Scientist: One cysteine stands out at this site: it lies on an exposed strand of a bacterial DUF177 domain-containing protein, with an acidic residue two positions before it. Before we discuss edits, here are the sequences.
Target, DUF177 domain-containing protein: MSRDFSLVFLPTQLAEGSNRFEIEADIDELDLAEYTFSVPLRCEIVLERTGDRIDVHLDLETSLKLSCSRCGESMRQDICASADVTFLPEVKNKEDADEQDATDLEFYSEVLDLRDIVRDMFLLALPIAPLCSEDCRGLCPSCGANLNRENCKCNIQGNPSTFEKLRRLVDE
Starting binder, a 79-residue minibinder: NMEIILERDDVKVVIDIEQFIDDDGKKIYKIYIKIYNGKDAPRPYLKITLRKNYPLPYEEAEENIAMSVKRFIDRYAKQ

Computed backbone of the complex, before any changes:
């Protein structure tokens, strides 16, 4: 797969007006290799250039393989996010620096780098406690049976919590 | 609709959470996140919109989103 287009842009290669790119983000470059992607992390990027001002709209979309936090089963989690950010060029003198300090915008010099923004969008979109369904019944605290697929006959008195059983399995 | 404001150091994050029912009758959550680099900044420097089909009640989805944003603010404020 070609990496000719990335999340790092040269401002001089952006035409006045609308510039659109569709790319598959490099998972290793974004330090996201710890996640299991079911499909590539796709980014649609629209850069609207007006002189030196660049208004960026980002859409990212992917799907991950995660484990359900209640029953532990593998599940697919769709991740969708969009973002808007404005970039202005960095200034070289004190008078222009005062003007830039008065804005809350991103700044660029030789490159316009979207990697940190895309990584942050992805991480913000992750669920803290993924669930396979609203009605996930989880695991039996006594025997560990997946109650979504089977019924158990366990007597649930004084049994350890599902969290304790899952933690023990991970430790072994 | 719910608005959450989180502040740490010189960063402010405003989160609006809206629940909608899509054409198929499924619940979707649109989360609008505005990040200000400066508590008194007149406008956000970054606006993020998340679309999530949470299989959780709205209140639990709010907690998940708030925790995710708190971890983001902690990471961002330490840069």
């Amino acid at each position: 797969m070609s990496r000719d287009f990335s999340l790092v842009f040269l401002p001089t290669q952006l035409a006045e007006g609308s510039n659109r790119f569709e790319i598959e983000a490099d998972i290793d470059e974004l330090d996201l290799a710890e996640y299991t992607f079911s499909v590539p992390l796709r980014c649609e990027i629209v850069l609207e250039r007006t002189g030196d001002r660049i208004d960026v709209h980002l859409d990212l979309e992917t799907s991950l393989k995660l484990s359900c936090s209640r029953c532990g089963e593998s599940m697919r989690q769709d991740i969708c996010a969009s973002a808007d950010v404005t970039f202005l060029p960095e200034v070289k003198n004190k008078e222009d620096a005062d003007e830039q300090d008065a804005t809350d915008l991103e700044f660029y010099s030789e490159v316009l780098d979207l990697r940190d923004i895309v990584r942050d969008m992805f991480l913000l979109a992750l669920p803290i406690a993924p669930l396979c369904s609203e009605d996930c019944r989880g695991l039996c605290p006594s025997c560990g049976a997946n109650l979504n697929r089977e019924n158990c006959k366990c007597n649930i008195q004084g049994n350890p919590s599902t969290f304790e059983k899952l933690r023990r399995l991970v430790d072994e | 609709n719910m608005e959450i404001i989180l502040e740490r150091d010189d960063v402010k994050v405003v989160i609006d959470i809206e629940q909608f029912i899509d054409d198929d009758g499924k619940k979707i959550y649109k989360i609008y996140i505005k990040i200000y680099n400066g508590k008194d900044a007149p406008r956000p420097y970054l606006k993020i919109t998340l679309r999530k089909n949470y299989p959780l009640p709205y209140e639990e989805a709010e907690e998940n989103i708030a925790m995710s944003v708190k971890r983001f603010i902690d990471r961002y404020a330490k840069q």

Colleague: That cysteine is the target's C80. In the starting model, binder strand 4 runs along the target strand, with backbone H-bonds from K47, T49 and R51 to D84, S82 and C80. Binder helix 1 lies near the target's R119, D120 and L124. Everything here, structures and binding effects alike, is computed from models and untested by experiment.

Scientist: The starting design is the baseline, then. First round, on helix 1: can S68V/F72R be regarded as beneficial for engagement of the target?

Colleague: No, the pair is predicted to be inconsequential, so the baseline stays. S68's side chain H-bonds to the backbone of target L126, while V68 packs on L124 instead. F72 packs on target D120 and L124; R72 forms a salt bridge with D120 but sits near the like-charged R119. Those gains and losses may roughly cancel.

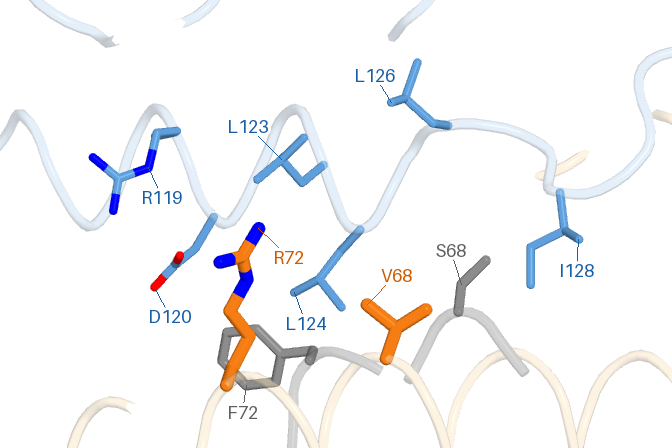
S68V and F72R on the binder, old side chains gray and new ones orange, with target residues R119, D120, L123, L124, L126 and I128 in blue. Here and below, any dashes link polar atoms that lie close in one sampled model; a bond that most other predictions lack is treated as absent in the text.

Scientist: Next, A41S/K52N, one edit in a loop and one at the end of strand 4. What is the expected binding outcome?

Colleague: Probably unchanged binding, and the baseline stands. K52 packs on target A125 and its side chain H-bonds to that residue's backbone; N52 holds no lasting contact. Position 41 only grazes the target loop either way, at D104 before and T103 after. Elsewhere, binder K27 gains a salt bridge with target E134 and V69 packs on L124, which may offset the loss at 52.

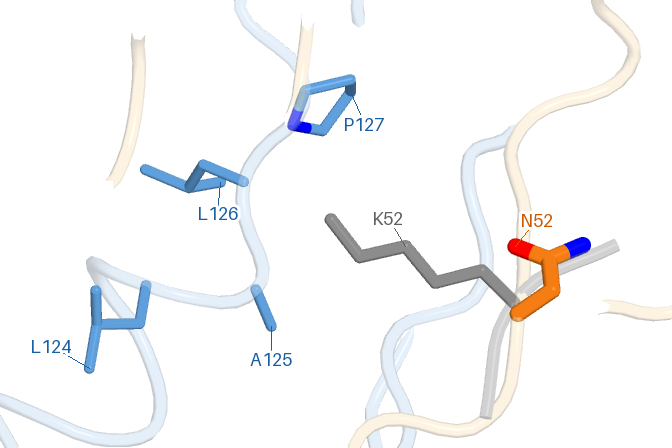
K52N on the binder, with target residues L124, A125, L126 and P127.

Scientist: Now the middle of strand 4. Is the Y45K/I48N variant a stronger binder?

Colleague: No, it's predicted to be a much weaker binder, and the baseline holds. Y45 packs on target D104 and E106, and I48 on A83 and M121. The model can't place either new side chain reliably. A plausible reason is that polar N48 is a poor replacement for a greasy side chain against M121. K45 could in principle pair with the acids, but any such benefit doesn't rescue the pair.

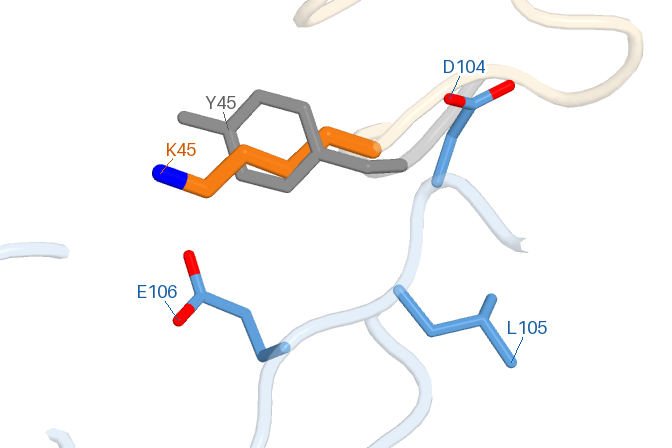
Y45K, with the variant laid onto the earlier design's pose, beside target residues D104, L105 and E106.

Scientist: If L50F/P55N/N64V were made, would binding to the target suffer?

Colleague: Yes, binding is expected to suffer, so the baseline is kept. L50 packs on target A81, L124 and A125. P55 sits against L131, S133 and E134, with a backbone H-bond to E134, and N64's side chain H-bonds to the backbone of I128. None of the replacements has a dependable modelled position. V64 certainly can't make a side-chain H-bond, and F50 is bulkier, but the round doesn't say which edit does the harm.

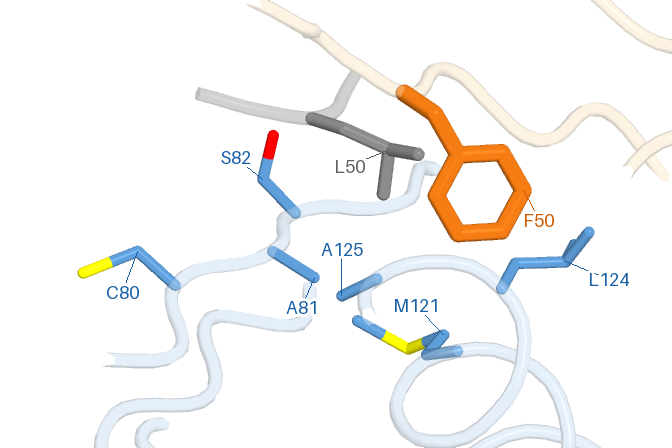
L50F on the binder, with target residues C80, A81, S82, M121, L124 and A125.

Scientist: What about the loop before strand 4? Would one anticipate the A41Y/R43I/P44E variant to bind the target less well than the baseline?

Colleague: Yes, weaker binding is predicted, and the baseline is unchanged. All three original residues make only light contact with target D104, R43 also reaching L105, and the new side chains aren't placed with confidence. One inference is charge: the edits remove a positive residue and add a negative one beside an acidic target loop.

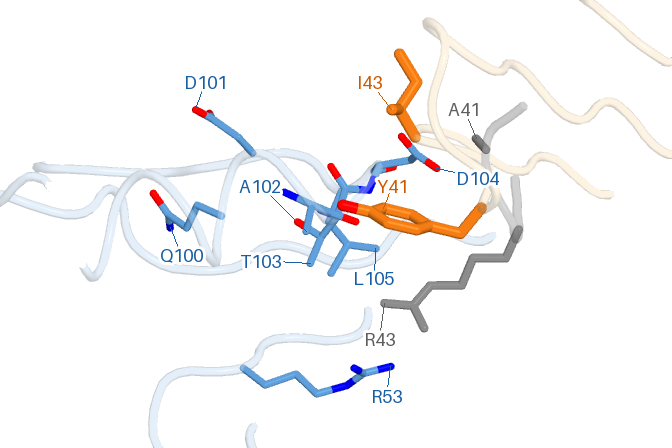
A41Y and R43I, with the variant laid onto the earlier design's pose, beside target residues R53, Q100, D101, A102, T103, D104 and L105.

Scientist: Before I put Y45Q/L46W/S68F on the order sheet, tell me: does it hurt binding to the target?

Colleague: Yes, binding is predicted to suffer, and the baseline remains. Yet the contacts look respectable. Q45 still packs on target D104 and H-bonds to E106; W46 packs on V85 and I117 and H-bonds to E106, where L46 made only light contact. On the helix, F68 packs on L124 but gives up S68's H-bond to the L126 backbone, and neighbouring M67 loses its packing on I128. Perhaps the larger side chain at 68 disturbs the helix's fit, though the round can't isolate that.

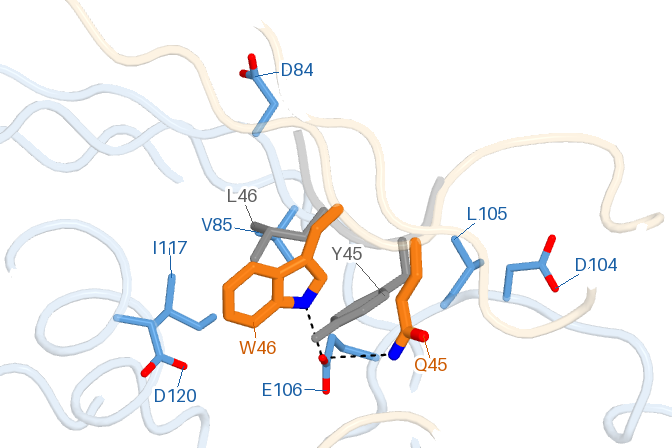
Y45Q and L46W on the binder, with target residues D84, V85, D104, L105, E106, I117 and D120.

Scientist: Can K52S/P55V be regarded as beneficial for engagement of the target?

Colleague: No, it's predicted to be inconsequential; the baseline stays. S52 loses K52's contacts with target A125, much as N52 did. V55 keeps packing on S133 and E134 but loses L131 and the backbone H-bond to E134. The contacts alone would suggest some cost, and they don't explain why none is predicted.

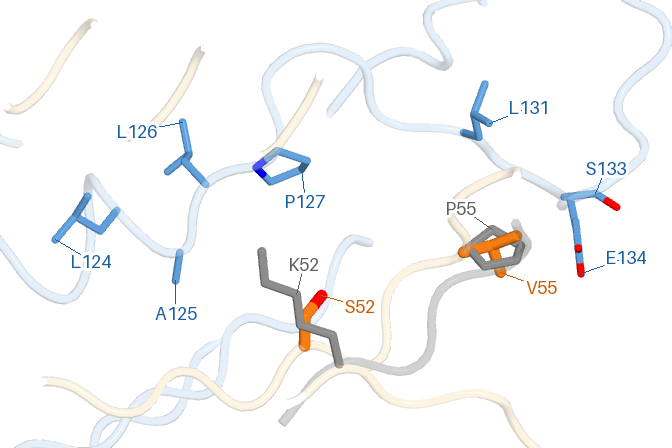
K52S and P55V on the binder, with target residues L124, A125, L126, P127, L131, S133 and E134.

Scientist: Back to strand 4 with Y45E/L46Y/T49M. What is the expected binding outcome?

Colleague: Probably diminished binding, so the baseline carries on. Y45 packs on target D104 and E106, L46 lightly touches A83, D84, V85 and I117, and T49 pairs through its backbone with S82. The new residues have no trustworthy placement. Charge offers a likely reason: E45 puts a negative group beside two target acids.

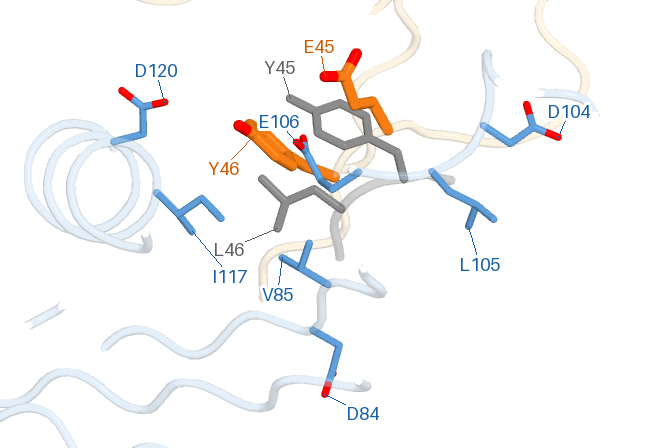
Y45E and L46Y on the binder, with target residues D84, V85, D104, L105, E106, I117 and D120.

Scientist: Is the Y45F/K52M/P55N variant a stronger binder?

Colleague: Yes, much stronger by prediction, and it becomes the new baseline, carrying F45, M52 and N55. F45 keeps its packing on target D104 but not E106. M52 packs on A125 without K52's H-bond. N55 still packs on L131, S133 and E134, and its side chain now H-bonds to the backbones of L131 and C132. K27 gains a salt bridge with E134 and R51 packs on C80, while I48 loses A83. The new H-bonds at 55 may matter, but P55N also sat in a losing mix, so the credit stays shared.

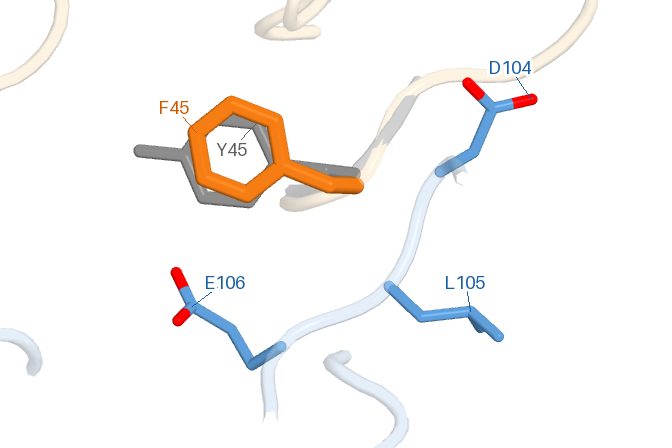
Y45F on the binder, with target residues D104, L105 and E106.

Scientist: From that new baseline, if F45Y/L46Q/L50R were made, would binding to the target suffer?

Colleague: Yes, binding is expected to suffer badly, and the new baseline stays. F45 packs on target D104, L46 makes light contact around A83 to V85 and I117, and L50 packs on A81, L124 and A125. The model is unsure of all three replacements. The likeliest trouble is R50, which puts a charge where a greasy side chain meets L124 and two alanines.

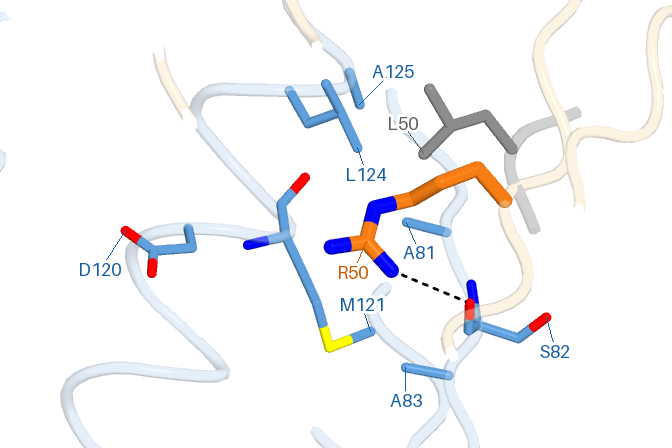
L50R on the binder, with target residues A81, S82, A83, D120, M121, L124 and A125.

Scientist: Would one anticipate the I33V/K47R/R51P variant to bind the target less well than the baseline?

Colleague: Yes, far weaker binding is predicted, so the baseline is retained. R47 keeps the backbone H-bond to target D84, and V33 loses only a light touch on L124. P51 still packs on C80 but loses the backbone H-bond there. K27's salt bridge with E134 and M52's packing on A125 also go. Proline is the probable culprit, since it has no backbone N–H to offer and fits poorly within a strand.

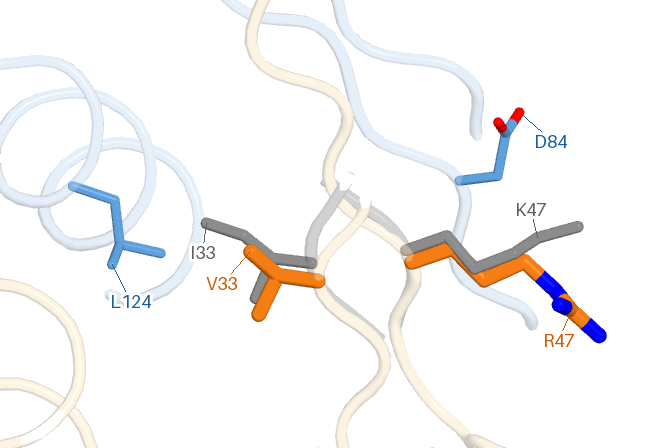
I33V and K47R on the binder, with target residues D84 and L124.

Scientist: Before I put L46F/Y54L/L56V on the order sheet, tell me: does it hurt binding to the target?

Colleague: Yes, binding is predicted to suffer greatly, and the baseline is unmoved. F46 actually gains packing on target I117, and V56 still packs on L131. Y54 is the visible loss: it packs on P127, while L54 only brushes it. Losing that aromatic ring may contribute, though the contacts hardly account for so large a drop.

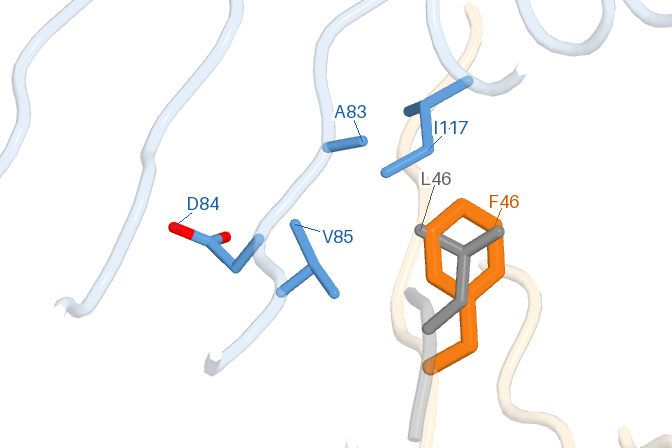
L46F on the binder, with target residues A83, D84, V85 and I117.

Scientist: Can K27Q/T49V/L56V be regarded as beneficial for engagement of the target?

Colleague: No, it's predicted to be detrimental; the baseline holds. V49 keeps the backbone H-bond to target S82, and V56 still packs on L131. Q27, being uncharged, can't keep K27's salt bridge with E134, and it finds no lasting contact instead. That is the clearest loss, but the smaller side chain at 56 could also contribute.

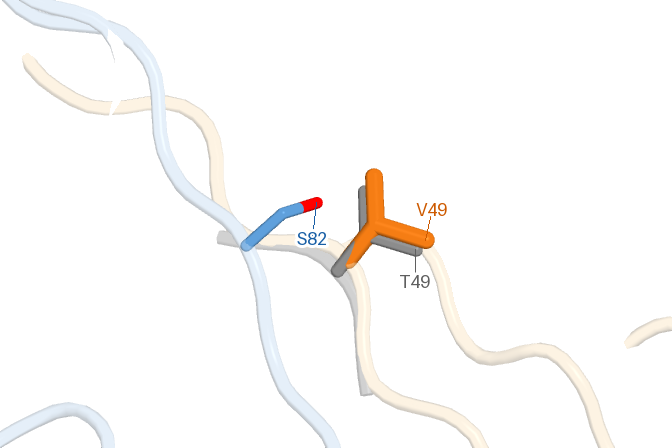
T49V on the binder, with target residue S82.

Scientist: What is the expected binding outcome of F45Y/L46F/L56Y?

Colleague: Probably much diminished binding, so the baseline survives. Y56 looks good by itself, packing on target A129 and L131 and H-bonding to the A129 backbone. But Y45 loses the packing on D104 and only grazes T103 and L105, and F46 has no stable contact. I48 also loses M121, and R51 loses C80. Perhaps the larger side chains at 46 and 56 shift the strand; the round can't separate them.

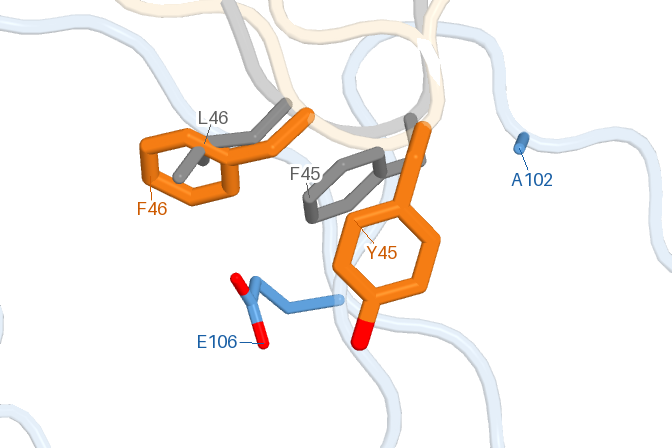
F45Y and L46F, with the old binder laid onto the new pose, beside target residues A102 and E106.

Scientist: And K47R/R51M: is that variant a stronger binder?

Colleague: Yes, stronger by prediction, and it becomes the baseline, adding R47 and M51. Both positions keep their backbone H-bonds, to target D84 and C80, and M51 still packs on C80. N53 gains a backbone H-bond to Q77, while L50 loses its packing on L124. An uncharged, flexible methionine may suit C80 better than arginine does, but the two edits aren't separated.

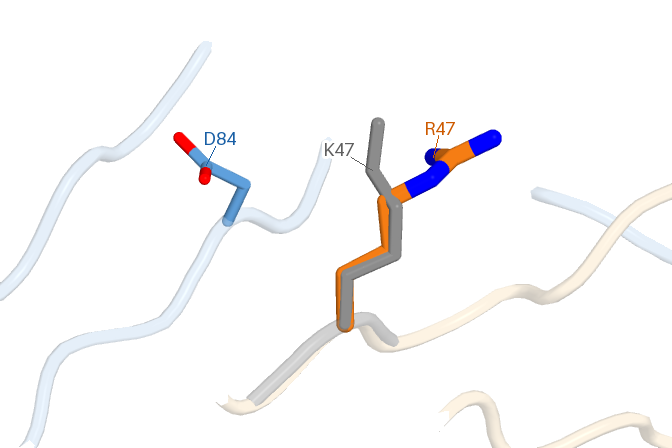
K47R on the binder, with target residue D84.

Scientist: So where does that leave the best design?

Colleague: With this last baseline, which is predicted to bind far better than the start. It carries Y45F, K47R, R51M, K52M and P55N.
Final binder: NMEIILERDDVKVVIDIEQFIDDDGKKIYKIYIKIYNGKDAPRPFLRITLMMNYNLPYEEAEENIAMSVKRFIDRYAKQ

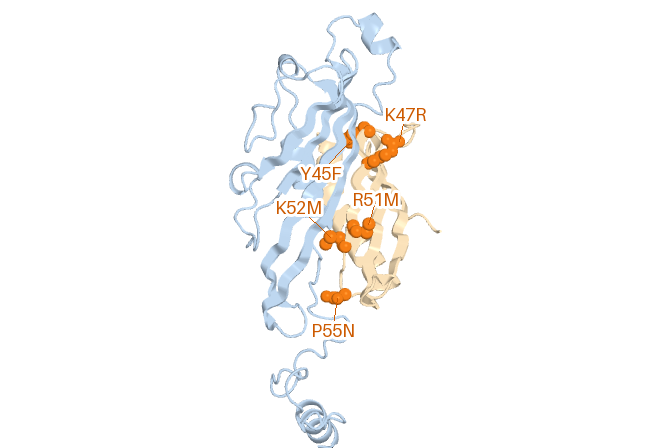
The whole final complex, target pale blue and binder pale orange, with the side chains that differ from the start shown as orange spheres.

Scientist: What does this target want from a binder, then?

Colleague: The predictions favor a strand that pairs, through binder positions 47, 49 and 51, with target D84, S82 and C80. Keep proline out of it: R51P came with a collapse, though in company. At 45, favor an aromatic ring beside D104; K, Q and E all appeared in losing rounds, and F against Y is unresolved.

Scientist: And the greasy positions?

Colleague: Keep I48 near M121 and L50 against A81 and A125; polar or charged swaps there came with large predicted losses. Leave L46 alone, since W, Y, Q and F all sat in losing mixes, and keep L56 on L131. Position 52 tolerates N or S, while M belongs to the large gain. N55 can reach the L131 and C132 backbones, but its benefit seems to depend on its companions.

Scientist: What about charge, and the helix?

Colleague: Positive side chains suit the acids: in the final model K27 pairs with E134, R43 with D104 and R75 with D120. Avoid adding negative charge near D104 and E106. On the helix, keep N64, whose side chain H-bonds to the I128 backbone, and avoid bulk at 68, where V was tolerated but F came with a loss. Most of these edits were judged in groups, so treat each lesson as a lead to test singly.